Side-chain edits in a minibinder against programmed cell death protein 6

Target sequence: MAAYSYRPGPGAGPGPAAGAALPDQSFLWNVFQRVDKDRSGVISDTELQQALSNGTWTPFNPVTVRSIISMFDRENKAGVNFSEFTGVWKYITDWQNVFRTYDRDNSGMIDKNELKQALSGFGYRLSDQFHDILIRKFDRQGRGQIAFDDFIQGCIVLQRLTDIFRRYDTDQDGWIQVSYEQYLSMVFSIV

Starting binder sequence: GEEEEEEEEEFKKELKEIVKIIIDMFEILPKMKPETANEYMLLLQILMNQLIEAIRERDLKDLRELRKFFEQLRKIFEKVLEEEEEEEEQQ

In silico complex, binder last:
């Protein structure tokens, strides 16, 4: 495959990647209860956003928060219960481990070269110019670098686009032929 | 007045104790295995974000509750470090 791998990123699908052990469930439950401000038993996107940090003293990317919640919300309730929250927690920590591998100066930001290294390690083979496009699209801070929360969002969108492309790339040669309506259907499945 | 001064002093006292606990935990983090440190740093970040909100709202009751959570987390940090050091000694 010229442009992508079979399973980019630290994990595929809704579950967390295999790896690090969860912390003490009793303490994590107590933290859950503090984040769940309305005591509904479900952490909303607003509550999760307020709990998270991107390392840059700006609000955590709300689109990323909603994307993560939608991955773990098995009841379509626009939030996560405690069991689902433990998956969210592990997913975020797995991405933190990946991000730190490439954020060599621990600035909380990765530059274009570090992004290229990360995506190449995930099995993508994309042009130098395409990485400029990714930074321009996902760098909400406008510094020519990508913070942790924006990096996750870029990877989520790239994975979604790749999964959709793969559905039409039946011979896996990195090329597809689609009608105008098929193209519209592909775009609208993501937007 | 005197009541406002007493509340402000109590708030500063609680905050000072929380800061001591946070400093202790930042001294422990570098001694942990990197994967372990990353997992516990997320928990610390969650509590620190809630601390910032309690400070902005001047919420002494929430600050006292948060102090208990920071104390619990520090104990977890100390236990994790002890377990990792015991593993090194047995090798």
């Amino acid at each position: 495959m010229a442009a992508y791998s079979y399973r980019p990123g630290p994990g595929a699908g809704p579950g967390p990647a295999a790896g690090a052990a969860l912390p003490d469930q009793s303490f994590l439950w107590n933290v859950f209860q503090r984040v769940d401000k309305d005591r509904s038993g479900v952490i909303s996107d607003t509550e999760l956003q307020q709990a998270l940090s991107n390392g840059t003293w700006t609000p955590f990317n709300p689109v990323t928060v909603r994307s993560i919640i939608s991955m773990f919300d098995r009841e379509n309730k626009a939030g996560v219960n405690f069991s689902e929250f433990t998956g969210v927690w592990k997913y975020i920590t797995d991405w933190q481990n990946v991000f730190r591998t490439y954020d060599r100066d621990n600035s909380g930001m990765i530059d274009k070269n570090e992004l290229k290294q990360a995506l190449s390690g995930f099995g993508y083979r994309l042009s130098d110019q395409f990485h400029d496009i990714l930074i321009r699209k996902f760098d909400r801070q406008g510094r020519g670098q990508i913070a942790f929360d924006d990096f996750i969002q870029g990877c989520i969108v790239l994975q979604r686009l790749t999964d959709i492309f793969r559905r039409y790339d039946t011979d896996q040669d990195g090329w597809i032929q689609v009608s105008y309506e098929q193209y519209l259907s592909m775009v609208f499945s993501i937007v | 007045g005197e009541e406002e001064e007493e509340e402000e002093e109590e708030f500063k006292k609680e905050l000072k104790e929380i800061v001591k606990i946070i400093i202790d935990m930042f001294e422990i983090l570098p001694k942990m295995k990197p994967e372990t440190a990353n997992e516990y740093m997320l928990l610390l970040q969650i509590l620190m974000n809630q601390l910032i909100e309690a400070i902005r709202e001047r919420d002494l009751k929430d600050l006292r509750e948060l102090r208990k959570f920071f104390e619990q987390l520090r104990k977890i940090f100390e236990k994790v470090l002890e377990e990792e050091e015991e593993e090194e000694e047995q090798q």

The site on programmed cell death protein 6 is largely helical. Target residues P23, F27, L28, V31, W89 and I92 form a nonpolar surface, bordered by R34, K37 and the Q50–S53 stretch on one side and by Q96, N97 and R100 on another. The binder meets it with its second and third helices. All structures and binding outcomes described here are computed, not measured.

Trial 1 makes L42I/Q45L in the binder's second helix, and the hold on the target is predicted to be weaker. In the starting design, L42 rests against target W89, I92 and T93, and Q45 against target S53. The variant cannot be placed on the target with confidence, so its contacts are unknown. Either the shifted branch point at 42 or the loss of a polar group at 45 could be responsible. The starting design stays.

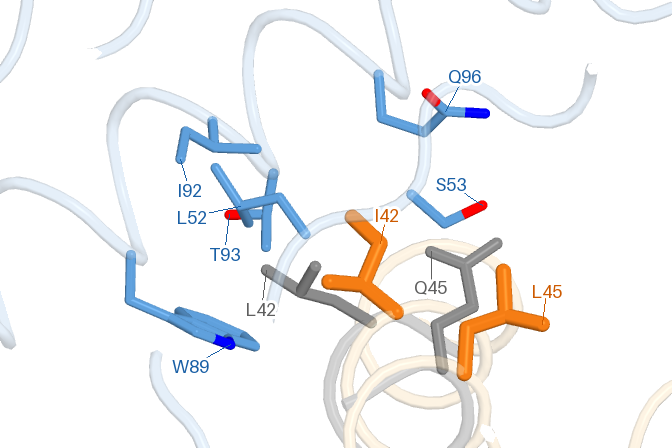
L42I/Q45L near target S53, W89, I92 and T93, with old side chains in gray, new ones in orange and target residues in blue. Each close-up shows one of several predicted models, with close polar atoms joined by dashes; the discussion ignores those that don't recur across predictions.

Trial 2 introduces F69M/I76M in the third helix, and predicted binding is improved. Binder M69 keeps the contacts of F69 with target F27, N30 and R34 and also reaches V31, while M76 lies against F27 as I76 did. Binder Q72 gains a hydrogen bond to target N30, although a few second-helix contacts lapse. Flexible methionines may mold to this surface more readily than a rigid ring or a branched chain, but their separate shares are unknown. Both edits are carried forward.

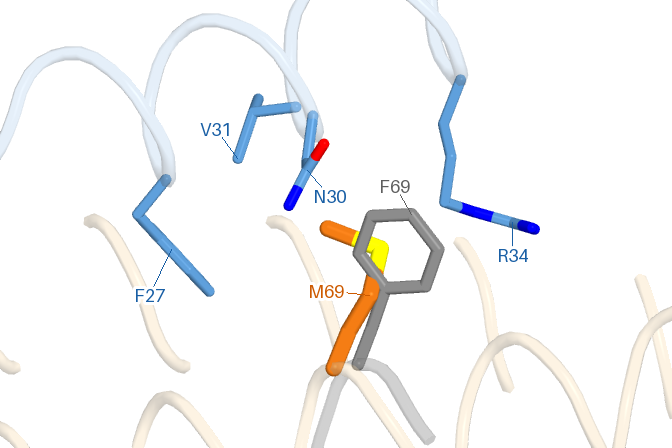
F69M beside target F27, N30, V31 and R34.

Trial 3 tests M41D/L42V in the second helix: computed binding improves over the best design so far. Binder M41 has no stable partner on the target, whereas D41 forms a salt bridge with target R100. The shorter V42 contacts target Q96, where L42 lay against W89. Pairing a carboxylate with an arginine at the edge of the site is a plausible source of the gain, though the valine may also contribute. Both edits are kept.

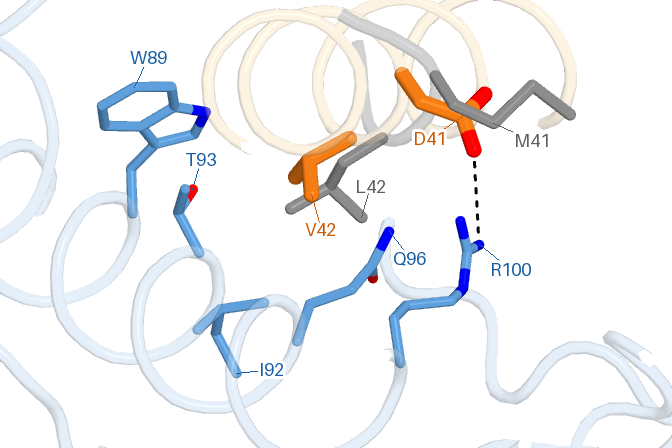
M41D/L42V with target W89, Q96 and R100.

Trial 4 combines L43S/N49D, and the prediction is a large impairment. Binder L43 sits among target P23, F27 and W89, while N49 hydrogen-bonds to S53 and the backbone of target Q50, A51 and L52. The variant yields no reliable bound arrangement. Serine removes most of a central nonpolar side chain, and aspartate lacks the amide that lets asparagine donate hydrogen bonds, so either could do the damage. Neither is retained.

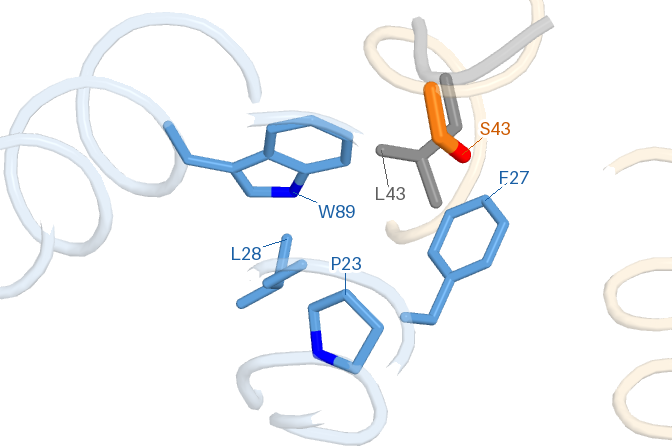
L43S among target P23, F27, L28 and W89.

Trial 5 sets V42Q against the best design so far, and its modelled binding is inferior. Binder Q42 lies against target W89, in place of the valine's contact with Q96. A polar amide is probably a poor match for this largely nonpolar spot, where it would shed water without an evident hydrogen bond in return. Valine stays.

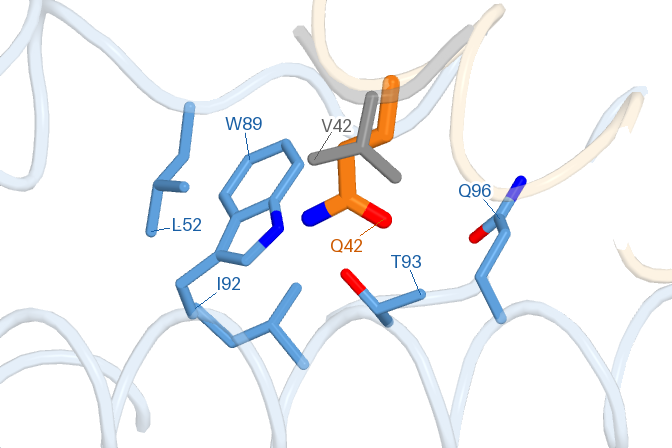
V42Q near target W89, I92 and Q96.

In trial 6, E39A is predicted to leave the binder holding the target much more tightly. Binder E39 lies against target W89 and T93. A39 still touches W89, and its backbone now makes a hydrogen bond to that residue. Nearby, binder Y40 gains contact with target P23, V42 with W89 and L43 with L28. Removing a long, charged side chain appears to let the second helix settle onto the nonpolar surface. This edit acts alone, so the large gain belongs to it, and it is carried forward.

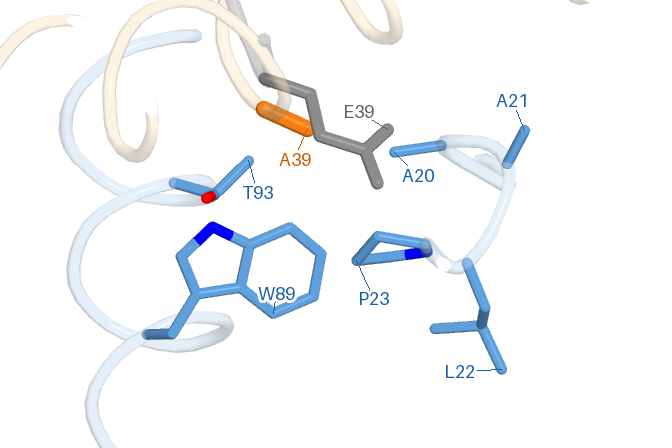
E39A beside target P23, W89 and T93.

Trial 7 makes E35W/L43Y, and the computed hold on the target is far weaker. Binder W35 keeps the glutamate's contact with target N97 and adds A17. Y43 still touches target P23, F27 and W89, trades L28 for T93, and hydrogen-bonds to W89. However, binder A39 loses both its packing and its backbone hydrogen bond with W89, and Y40 leaves target P23. The larger ring at 43 may disturb the seating of the helix, although the tryptophan cannot be ruled out. Both edits are dropped.

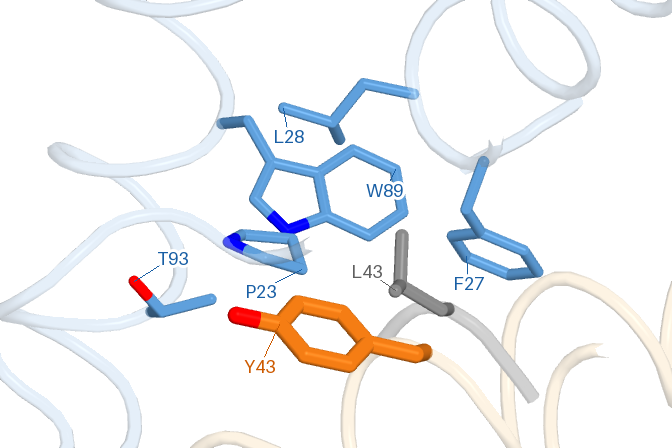
L43Y among target P23, F27, L28, W89 and T93.

Trial 8 introduces I46V/L47F in the second helix, and predicted binding is greatly impaired. Binder I46 contacts target V31 and A51, whereas V46 contacts A51 and W89. L47 only grazes target F27 and V31, and F47 presses against both. Binder A39 again loses its interactions with W89, and V42 leaves target I92. Moving bulk from 46 to 47 may shift the helix, so that the new local packing comes at a cost farther along. The pair is discarded.

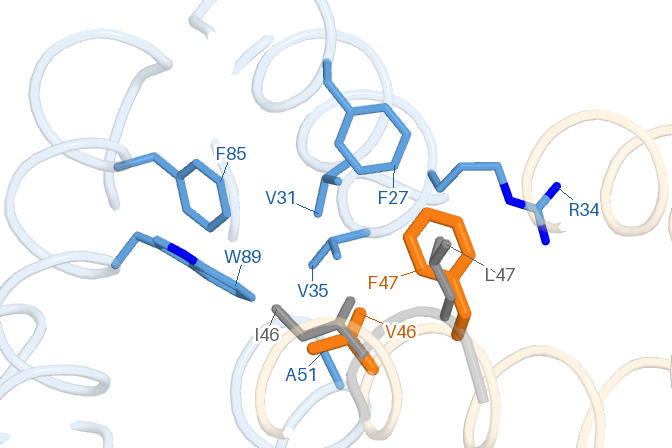
I46V/L47F facing target F27, V31, A51 and W89.

Trial 9 tests T36F/M69I: modelled binding holds about steady. Binder T36 scarcely reaches the target's N-terminal loop, while F36 lies against A21 and L22 there. Binder Y40 joins it and hydrogen-bonds to the backbone of A21. On the third helix, I69 keeps target F27 and R34 but gives up N30 and V31. The gains and losses may cancel, or neither may matter much. The best design so far is unchanged.

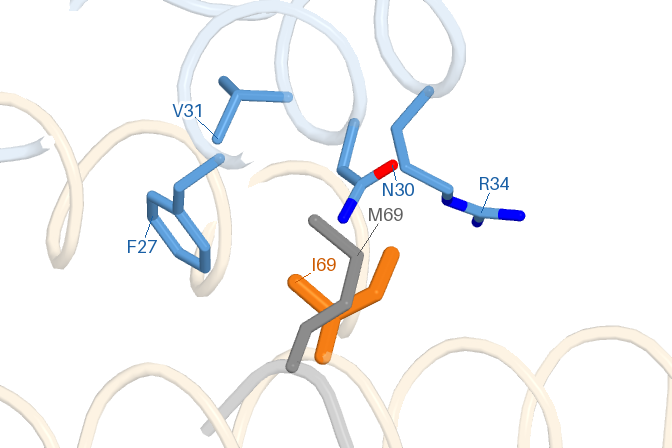
M69I beside target F27, N30, V31 and R34.

Trial 10 pairs N49D/D62E, and a large impairment is predicted. Binder N49 hydrogen-bonds to target S53 and the backbone of Q50 and A51, but D49 makes only marginal contact with this stretch. On the third helix, E62 preserves the salt bridge of D62 with target R34. The backbone bond from binder A39 to target W89 also disappears. Aspartate at 49 is the likelier cause, since a carboxylate cannot donate to backbone carbonyls and both variants carrying it fare badly, though it is never tested alone. Neither edit is kept.

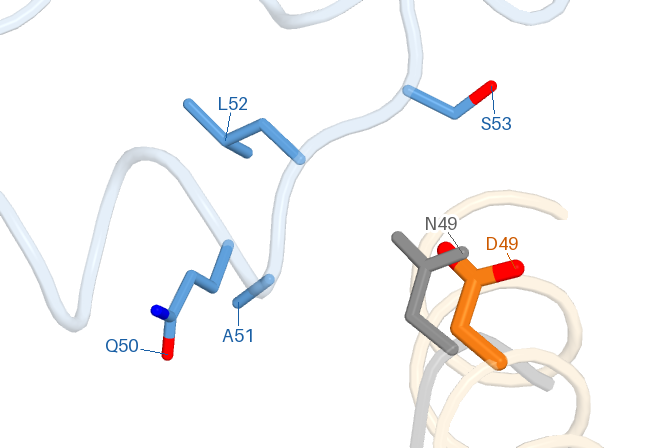
N49D next to target Q50, A51, L52 and S53.

Trial 11 compares V42F with the best design so far, and its computed binding is far inferior. Binder V42 contacts target W89 and I92, and F42 extends this to L52 and T93. Yet binder A39 loses its backbone hydrogen bond to W89, and E35 and N38 lose packing with target N97. The ring probably props the start of the helix away from the target. Together with the glutamine result, this suggests that position 42 favors a compact nonpolar side chain, and valine stays.

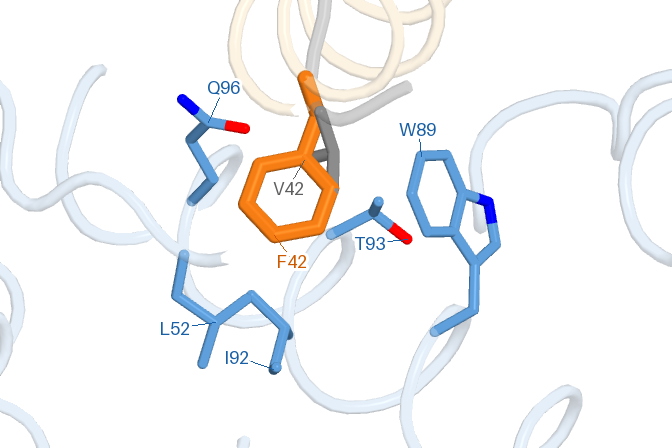
V42F against target L52, W89, I92 and T93.

In trial 12, N49R is expected to leave the binder holding the target about as tightly as before. Binder R49 hydrogen-bonds to the backbone of target Q50 and L52 and lies along Q50 through S53, replacing the asparagine's bonds to Q50, A51 and S53. Arginine and asparagine can both donate hydrogen bonds, unlike aspartate, so that ability seems to matter more here than size. With no clear gain, N49 is retained.

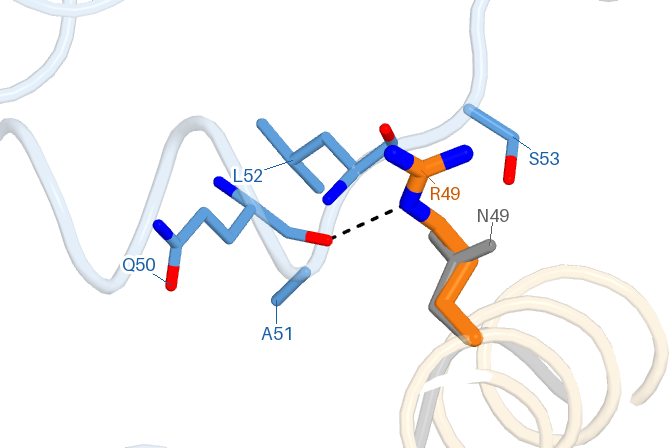
N49R along target Q50, A51, L52 and S53.

Trial 13 makes Q45S/L73W, and the predicted hold on the target is weaker. Binder residue 45 only brushes target A51 and S53, before and after. On the third helix, W73 keeps the leucine's contact with target F27, adds V31 and hydrogen-bonds to N30. Meanwhile, binder N49 loses its bonds to S53 and the backbone of target Q50. The indole may displace the binder enough to loosen that edge, but the serine's part is unresolved. Both edits are dropped.

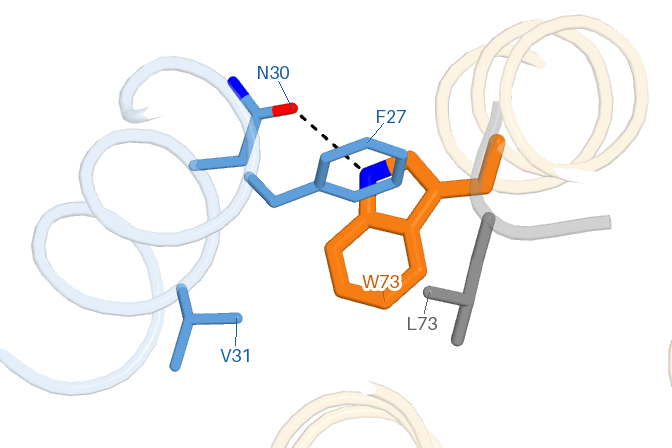
L73W beside target F27, N30 and V31.

Trial 14 introduces K13R/A39K, and modelled binding is impaired. Position 13, on the binder's first helix, has no lasting target contact with either side chain. K39 contacts target A20 and L22, giving up the alanine's packing and backbone hydrogen bond with W89. This points to position 39 as the likelier cause. Glutamate and lysine carry opposite charges and both accompany poorer results than alanine, which suggests a shortage of room for long side chains. Neither edit is retained.

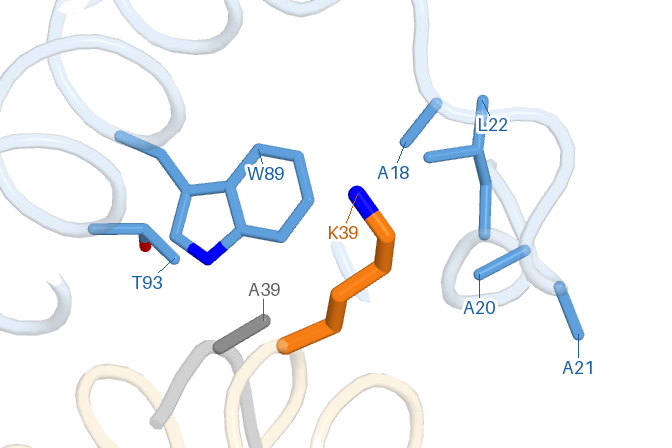
A39K near target A20, L22 and W89.

Trial 15 tests E35K/D62A: predicted binding improves over the best design so far. Binder K35 touches target N97 just as E35 did, while A62 gives up the salt bridge with target R34 and hardly reaches it. Binder N49 gains packing with target A51, and binder Q50 with target V35. These contacts do not readily explain the gain. The lost bridge may be dispensable because binder E65 also pairs with R34. Both edits are carried forward.

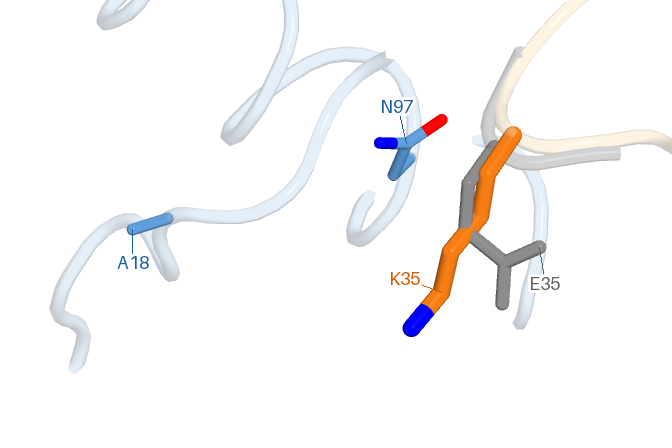
E35K near target A18 and N97.

Trial 16 combines N38D/Q72E, and the prediction is essentially no change. Binder N38 hydrogen-bonds to target N97 and R100. D38 instead forms a salt bridge with R100 and hydrogen bonds with Q96 and N97, while E72 rests on target F27 as Q72 does. Since binder D41 already pairs with R100, another carboxylate may add little at this polar edge. The pair is not adopted.

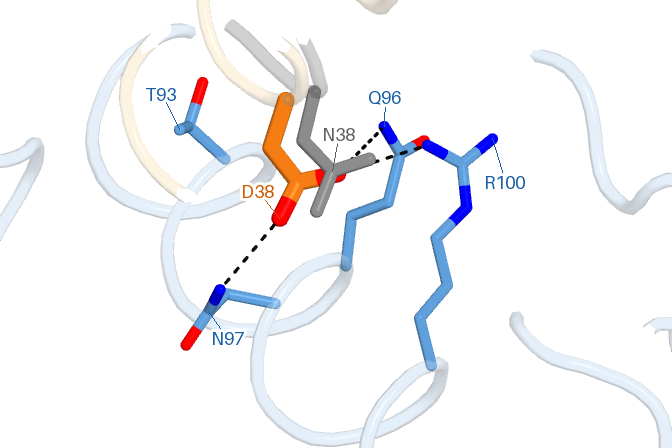
N38D with target Q96, N97 and R100.

The best design overall is that of trial 15, carrying E35K/E39A/M41D/L42V/D62A/F69M/I76M. It has a confidently modelled interface and is predicted to bind far better than the starting design.

Final binder sequence: GEEEEEEEEEFKKELKEIVKIIIDMFEILPKMKPKTANAYDVLLQILMNQLIEAIRERDLKALRELRKMFEQLRKMFEKVLEEEEEEEEQQ

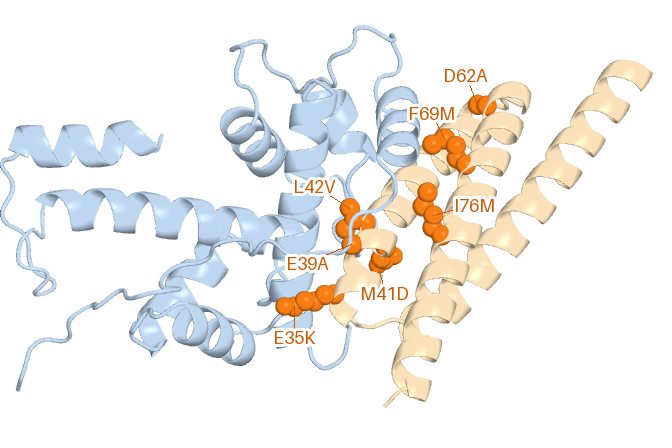
The final complex, with the target in pale blue, the binder in pale orange and side chains that differ from the start as orange spheres.

The predictions favor a binder whose second helix lies close against target W89. The clearest preferences are for alanine at binder position 39 and a compact nonpolar residue, valine, at 42. Binder L43 and I46 complete this core against target P23, F27, L28, V31 and A51, and the third helix covers F27 and V31 with the nonpolar M69, L73 and M76. At the edges, the favored design has a hydrogen-bond donor at 49 for the target's Q50–S53 stretch, a polar residue at 38 for N97 and R100, and acidic residues at 41 for R100 and at 65 for R34.

The predictions disfavor long charged side chains at 39 and glutamine or phenylalanine at 42. On the less certain evidence of paired edits, they also disfavor aspartate at 49, serine at 43 and large rings at 43, 47 and 73. Added bulk often makes new local contacts while predicted binding falls, particularly when the backbone of binder residue 39 loses its hydrogen bond to target W89.